# Side-chain replacements in a nanobody against RNA pyrophosphohydrolase

Target, RNA pyrophosphohydrolase: MLDRDGYRPNVGIIILNHRNQVFWGKRVREHSWQFPQGGIKQGESPEQAMFRELMEEVGLSSQQVEIVGRTREWLKYDVPTNWVRREWRGTYKGQKQIWFLLRLRGRDSDVCLRRTNHPEFDAWRWNDYWAPLDAVIEFKRGVYEAALSELSRFLDSVPTRRWGS

Starting nanobody, numbered sequentially along the chain: QVQLQESGGGLVQPGGSLRLSCAASGFTFNTGPAYWVRQAPEKGLEWVSTILFDNGNTYYKDSVKGRFTVSRDNAKNTLYLQMNSLKPEDAAQYYCAKVSVDRSGGGTVRSSRGQGTQVTVSS

Predicted structure:
């Protein structure tokens, strides 16, 4: 649901492998790639929404990842007016997101894009940590920049091989 | 407010070198990341490298590792990209960029970059 300022609460998910590369998913029936993301349902915490979206979109359970960090504040993007249905113009402004940085504990084969009947992604790959800025739709670029920037402080604190997980 | 100005582009032969500069005004390069991105004809923006001012760590796109070096001069408030062993596929308009979050705006994100500087690698 929208907040009083017209923003829909949402979570974003950045999943690292042992090389600090990020999960990058191709949306079904589209040419676009994105990070996993989804709306926060009534009664959910951001963390609860994150784990639900992680399972629905990527097929990973809470036990298959480690939470490395999250953004401290909401990050907002506006959706251009021509992308908003006419009846919502003047009411809906965009999304506000809390971003989580996760690390995959296991193997790439733990990823399962077809865990549900309505998968979000039909392909995925590891990408360089900053490279998603190249491909994200323009009106989301600022939030991707902010999330990647804030979470980048955790990259040096995670070993290339787990020794203290 | 925040202004970034890139310079140092030009025409070079394959295997040549260029050093790009990004001068900042309206803020100080002192925390967080700054980026180099590029745009070639018929392609979108492509991330090239990042430097984290907090600790000096650097990150590079795989295709430029070992050839490009990002650095800074804090006294001049300037970011650099040293590009060696240039290839035709490196030809692009190069931009430096910085993002900030406006806390008084409830998390509104601001992104700044300059006009860019052209790098041309002739065959």
């Amino acid at each position: 649901m929208l907040d009083r300022d017209g923003y829909r609460p949402n979570v974003g998910i950045i999943i690292l492998n042992h090389r600090n590369q990020v999960f990058w998913g191709k949306r079904v029936r589209e040419h676009s790639w994105q990070f996993p993301q989804g709306g926060i349902k009534q009664g959910e915490s951001p963390e609860q929404a994150m784990f639900r979206e992680l399972m629905e979109e990527v097929g990973l359970s809470s036990q298959q990842v480690e939470i490395v960090g999250r953004t401290r504040e909401w990050l907002k993007y506006d959706v251009p007016t021509n992308w908003v249905r006419r009846e919502w113009r003047g009411t809906y402004k965009g999304q506000k997101q809390i971003w989580f940085l996760l690390r995959l504990r296991g193997r790439d084969s733990d990823v399962c894009l077809r865990r549900t009947n309505h998968p979000e992604f039909d392909a995925w790959r590891w990408n360089d940590y900053w490279a998603p800025l190249d491909a994200v739709i323009e009106f989301k670029r600022g939030v991707y920049e902010a999330a990647l920037s804030e979470l980048s402080r955790f990259l040096d604190s995670v070993p290339t091989r787990r020794w203290g997980s | 407010q925040v202004q970034l100005q890139e310079s140092g582009g030009g025409l070079v032969q394959p295997g040549g070198s260029l050093r790009l500069s990004c001068a900042a005004s309206g803020f100080t390069f002192n925390t967080g990341p700054a980026y180099w991105v590029r745009q070639a004809p018929e392609k979108g923006l492509e991330w090239v490298s990042t430097i984290l001012f907090d600790n000096g760590n650097t990150y590079y796109k795989d295709s430029v590792k070992g050839r490009f070096t990002v650095s800074r001069d804090n006294a001049k408030n300037t970011l650099y990209l040293q590009m060696n062993s240039l290839k035709p596929e490196d030809a692009a308009q190069y931009y430096c960029a910085k993002v900030s979050v406006d806390r008084s705006g409830g998390g509104t994100v601001r992104s700044s970059r300059g006009q860019g500087t052209q790098v041309t690698v002739s065959s």

All structures and binding effects described here were predicted by computation, and none was measured.

Step 1. G32N/P33L/R103Y/T108V greatly improved predicted binding over the starting nanobody and became the working design. In CDR3, R103 had made no lasting contact, whereas Y103 lay against target E150. In CDR1, L33 kept proline's contact with target W130 but not with S149. Binder N32 and V108 stayed clear of the target. Elsewhere, binder Y35 traded its earlier contacts for packing and a new hydrogen bond at target E145, and framework L45 reached target D134. The added aromatic surface may have helped, but no single replacement could be credited.

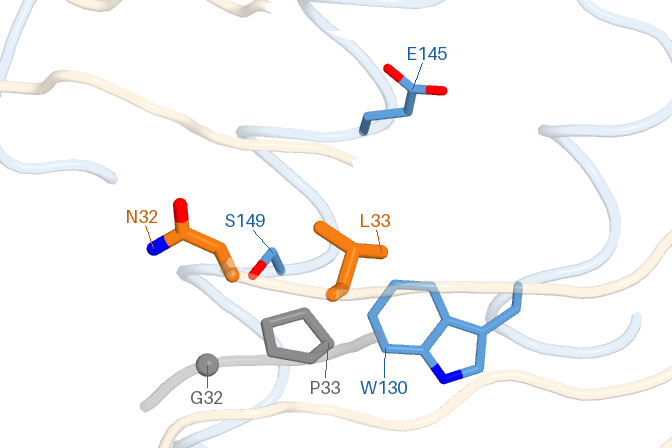
P33L and G32N with target W130, E145 and S149; old side chains are gray, new ones orange and target residues blue. Only one of the repeated predictions is pictured each time, with dashes for its possible hydrogen bonds; the text counts only contacts that most of the models share.

Step 2. N30S made the nanobody much less likely to bind, by the model. Neither side chain at this CDR1 position engaged the target, yet the pose shifted, separating binder L33 from target W130 and binder Y35 from target L133. Direct contacts did not explain the shift.

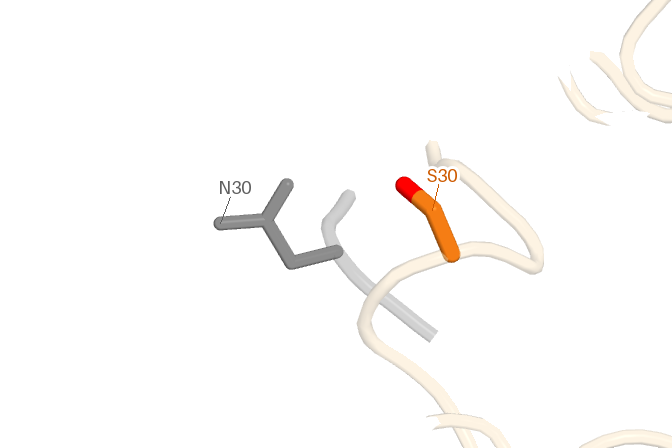
N30S, with the old binder laid onto the new pose and no target residue near enough to draw.

Step 3. With Y35T/Y59F/V99H/G107V, predicted binding fell sharply. Binder Y35 had rested on target L133 and hydrogen-bonded to E145, while the shorter T35 only grazed target D134. Binder H99 made only glancing contacts. Binder F59 and V107 found new partners in a shifted pose, but framework W47 lost its hold on target D134. Removing Y35 was a plausible cause, though not isolated here.

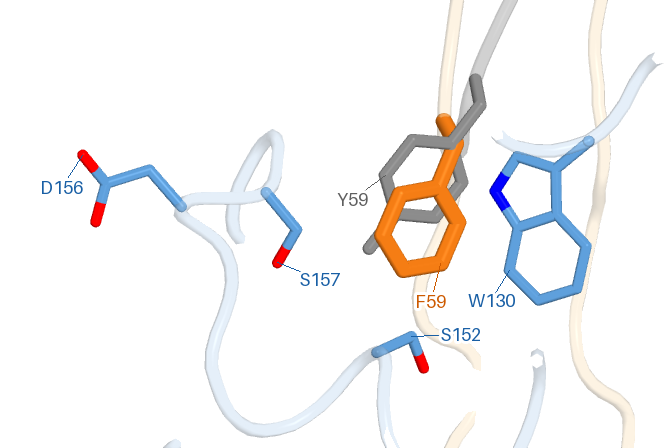
Y59F with target W130, S152, D156 and S157.

Step 4. L52Y greatly reduced predicted binding. This CDR2 leucine had sat against target W130, and the tyrosine variant could not be placed reliably on the target. The larger, more rigid side chain probably did not fit beside the indole ring.

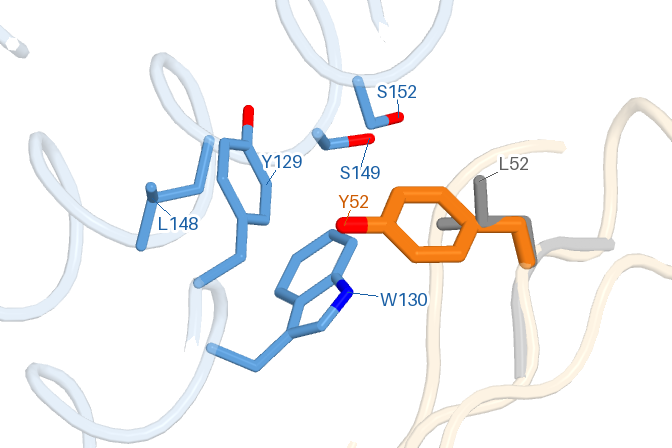
L52Y laid onto the earlier design's pose, with target Y129, W130, L148, S149 and S152.

Step 5. L33N left the design far less likely to bind, by the model. Leucine had contacted target W130, but asparagine only brushed target S149, and the pose moved. The two side chains are similar in size, which suggested that the tryptophan needed a nonpolar neighbor here.

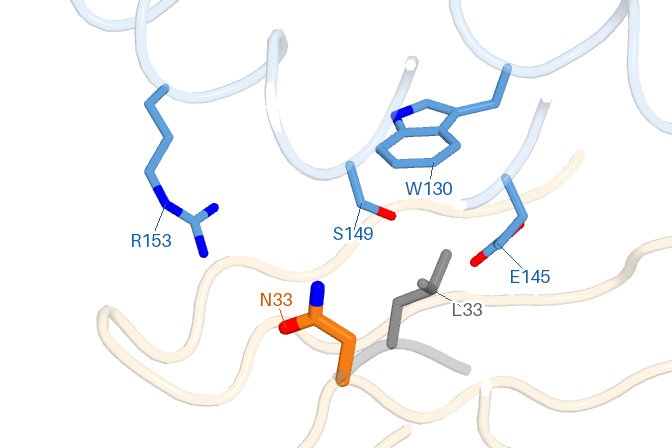
L33N with target W130, E145, S149 and R153.

Step 6. G106R left predicted binding essentially unchanged. The CDR3 glycine had skimmed target W74, L75 and K76, and arginine put a positive charge near that lysine. Any repulsion appeared to be tolerated, but no favorable contact was added, and the working design kept G106.

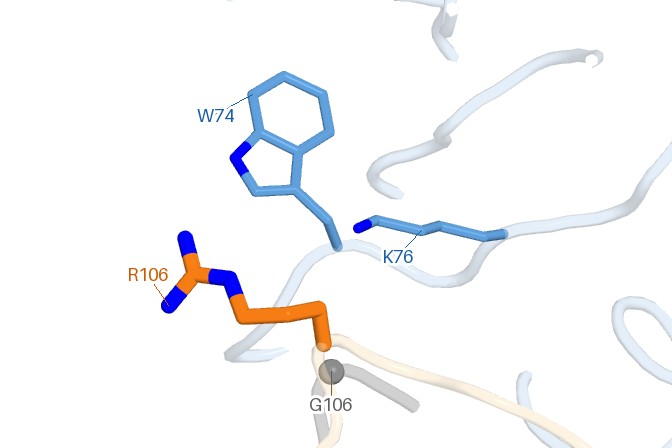
G106R with target W74 and K76.

Step 7. L52N/D54E/V101I/V109A caused a large drop in predicted binding, with no dependable pose. Binder L52, V101 and V109 had contacted target W130, A146 and G142, respectively, and binder D54 had formed a salt bridge with target R153. Losing nonpolar surface at 52 and 109 may have been costly, but the effects could not be separated.

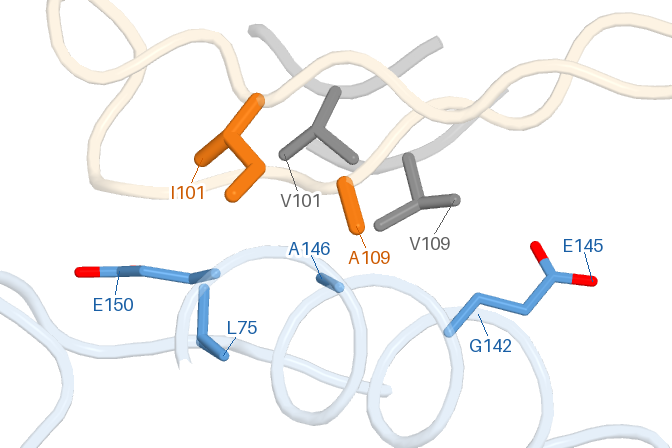
V109A and V101I with target L75, G142, E145, A146 and E150.

Step 8. After Y35E, predicted binding was much reduced and the binder's placement became uncertain. The replacement removed the ring that had lain against target L133 and E145. It also put an acid where a hydrogen-bond donor had faced E145, probably turning attraction into repulsion.

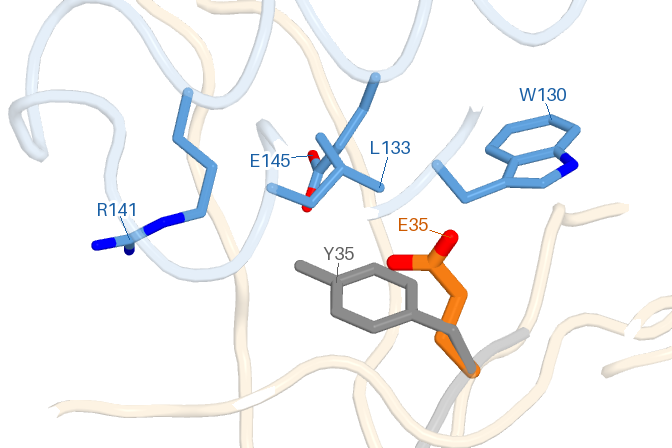
Y35E laid onto the earlier design's pose, with target W130, L133, R141 and E145.

Step 9. L33M/L52I/Y103F/S111N made binding far less likely, by the model, and yielded no reliable complex. Both leucines had flanked target W130, while binder Y103 had met target E150 and binder S111 had grazed target E145. Each replacement was chemically mild, so exact shape or a hydroxyl may have mattered at one or more of these sites.

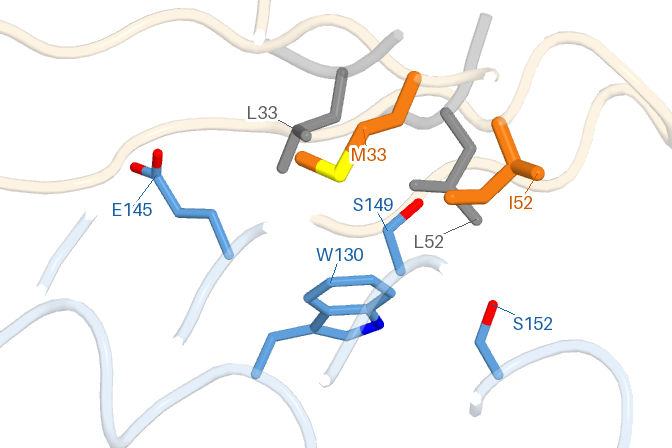
L33M and L52I with target W130, E145, S149 and S152.

Step 10. T50P/Y59W/V101Y/G107N strongly reduced predicted binding, and no convincing pose emerged. In CDR2, T50 and Y59 had both contacted target W130. In CDR3, V101 had met target A146, and G107 had lain near target W74 and L75. Proline could have distorted the backbone, and the larger side chains could have crowded the interface.

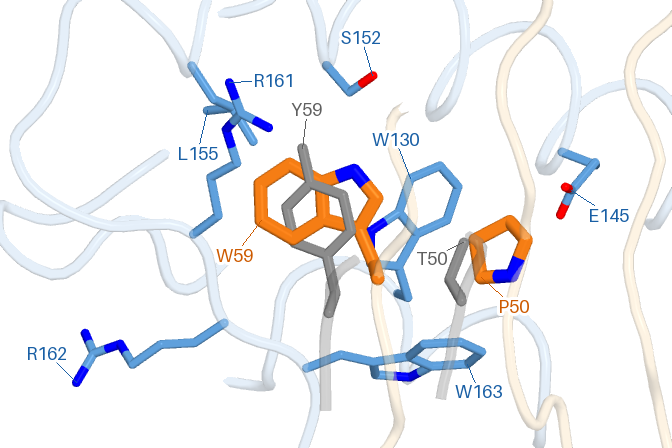
Y59W and T50P with target W130, E145, S152, L155, R161, R162 and W163.

Step 11. With N57R, predicted binding stayed about the same. The CDR2 asparagine's hydrogen bond to target D156 gave way to packing and a salt bridge with the same residue. The cost of desolvating and ordering arginine may have offset the charge pairing. The working design retained N57.

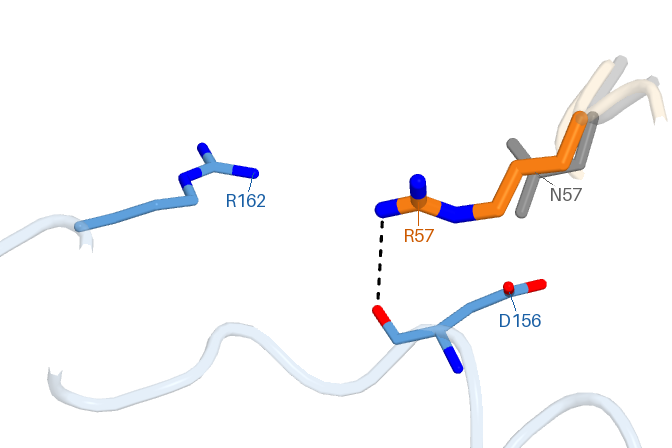
N57R with target D156 and R162.

Step 12. D54Q/Y59Q/V99H/V109S lowered predicted binding greatly and left the pose unresolved. D54Q removed the charge that had paired with target R153, and Y59Q removed a ring from beside target W130. The valines that had met target E145 and G142 both became more polar. Any of these losses could have contributed.

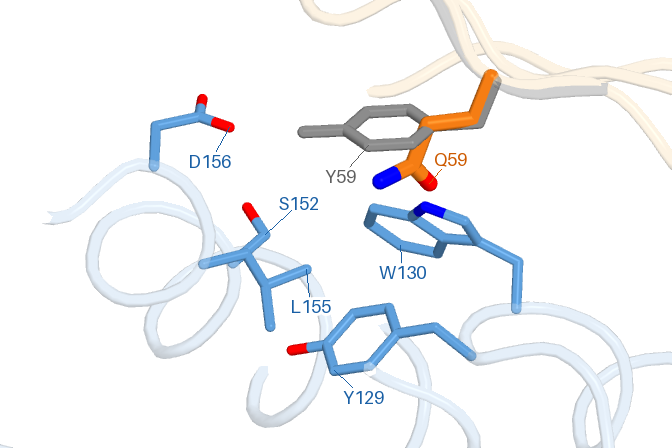
Y59Q laid onto the earlier design's pose, with target Y129, W130, S152, L155 and D156.

Step 13. Y35F made the nanobody much less likely to bind, by the model. Phenylalanine still lay against target L133 and E145 and also reached W130, but the hydrogen bond to E145 was gone. The pose shifted, and binder L33 left target W130. Together with the threonine and glutamate variants, this suggested that position 35 needed a hydroxyl held at the end of a ring.

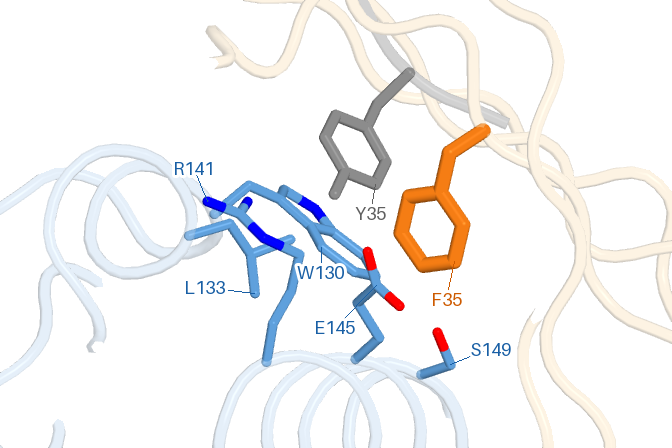
Y35F with target W130, L133, R141, E145 and S149.

Step 14. S111D sharply reduced predicted binding. The CDR3 serine had only lightly touched target E145. The variant adopted a different pose, with D111 loosely near target R27, E30, S32 and I137. An added negative charge beside target E145 probably disfavored the original arrangement.

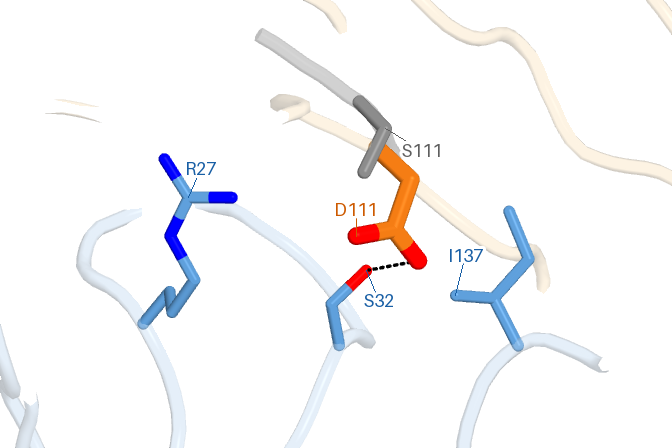
S111D, with the old binder laid onto the new pose and target R27, S32 and I137 drawn.

Step 15. V101I improved predicted binding and was carried into the working design. Like valine, isoleucine rested on target A146, and its extra carbon may have filled the space over that small helix residue more completely. The same replacement had been present in step 7, where the accompanying changes apparently masked its benefit.

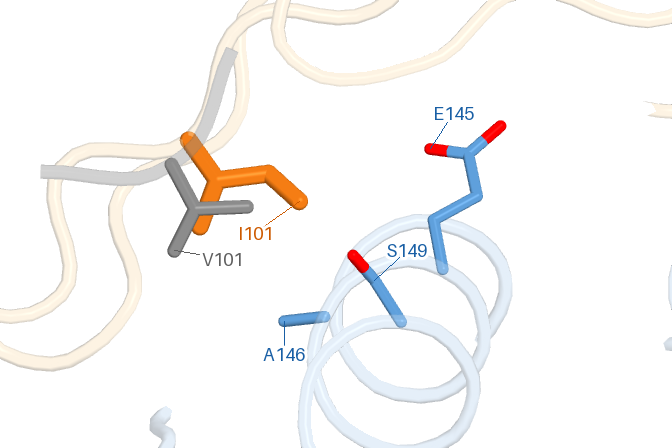
V101I with target E145, A146 and S149.

Step 16. Under V99N/I101M/G106E/S111N, predicted binding fell far below that of the new working design. Binder M101 lost the contact with target A146, and E106 lost the backbone hydrogen bond that glycine by now made with target K76. Binder N99 gained a hydrogen bond to target E145 and binder N111 met target R141, but in the shifted pose Y35 was detached from target E145. The new contacts apparently did not repay these losses.

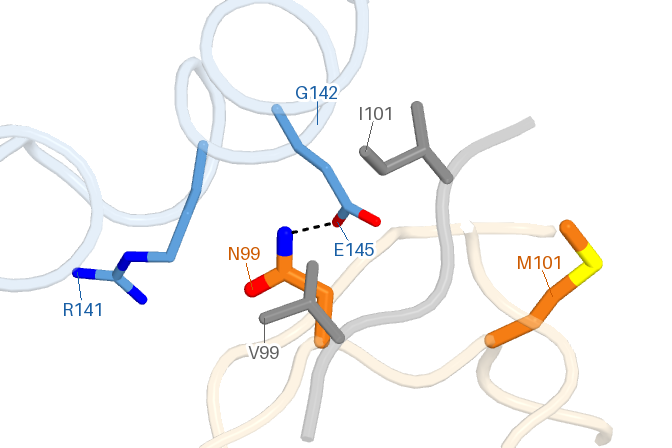
I101M and V99N, with the old binder laid onto the new pose and target R141, G142 and E145 drawn.

Step 17. N30S/F53L/N55D/R110K made no appreciable difference to predicted binding and was not kept. None of these binder positions held a stable contact before or after, although binder L33 and L52 gained contacts with target E145 and S149, respectively. The contacts did not explain why N30S was tolerated here but costly in step 2.

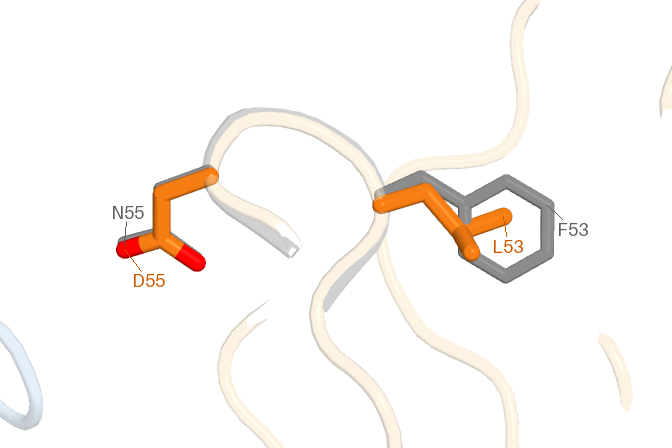
N55D and F53L, with no target residue near enough to draw.

The best design overall came from step 15 and carried G32N/P33L/V101I/R103Y/T108V. Its predicted binding was greatly improved over the start, and its interface was modelled with confidence.

Final nanobody: QVQLQESGGGLVQPGGSLRLSCAASGFTFNTNLAYWVRQAPEKGLEWVSTILFDNGNTYYKDSVKGRFTVSRDNAKNTLYLQMNSLKPEDAAQYYCAKVSIDYSGGGVVRSSRGQGTQVTVSS

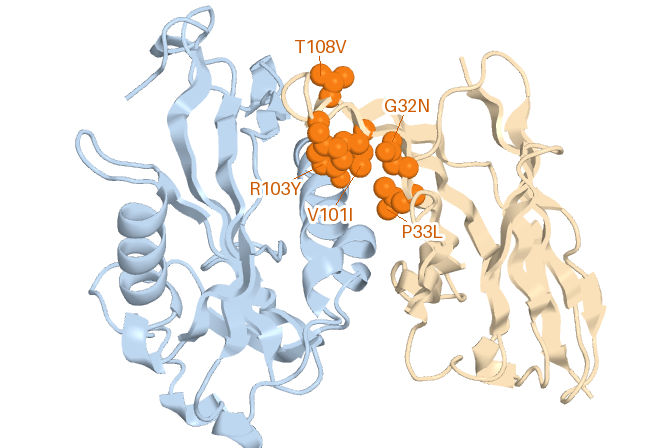
The whole final complex, with the target pale blue, the binder pale orange and side chains that differ from the start as orange spheres.

For this target, the predictions favored a binder that surrounded target W130 with L33, W47, T50, L52 and Y59. Leucine suited positions 33 and 52, where a polar N33 or a bulky Y52 was costly even alone. Binder position 35 called for tyrosine, with its ring against target L133 and a hydrogen bond to E145, while framework L45 and W47 held target D134.

In CDR3, the predictions favored isoleucine at 101 over target A146. The best design also placed Y103 across target L75, A146 and E150, set valines 99 and 109 against target E145 and G142, and paired the backbone of G106 with that of target K76, although the separate worth of these contacts was not established. Arginine at 57 or 106 brought no predicted gain. The model argued against acids at binder 35 or 111, near target E145, and against the combinations that made several packing residues polar or bulkier at once.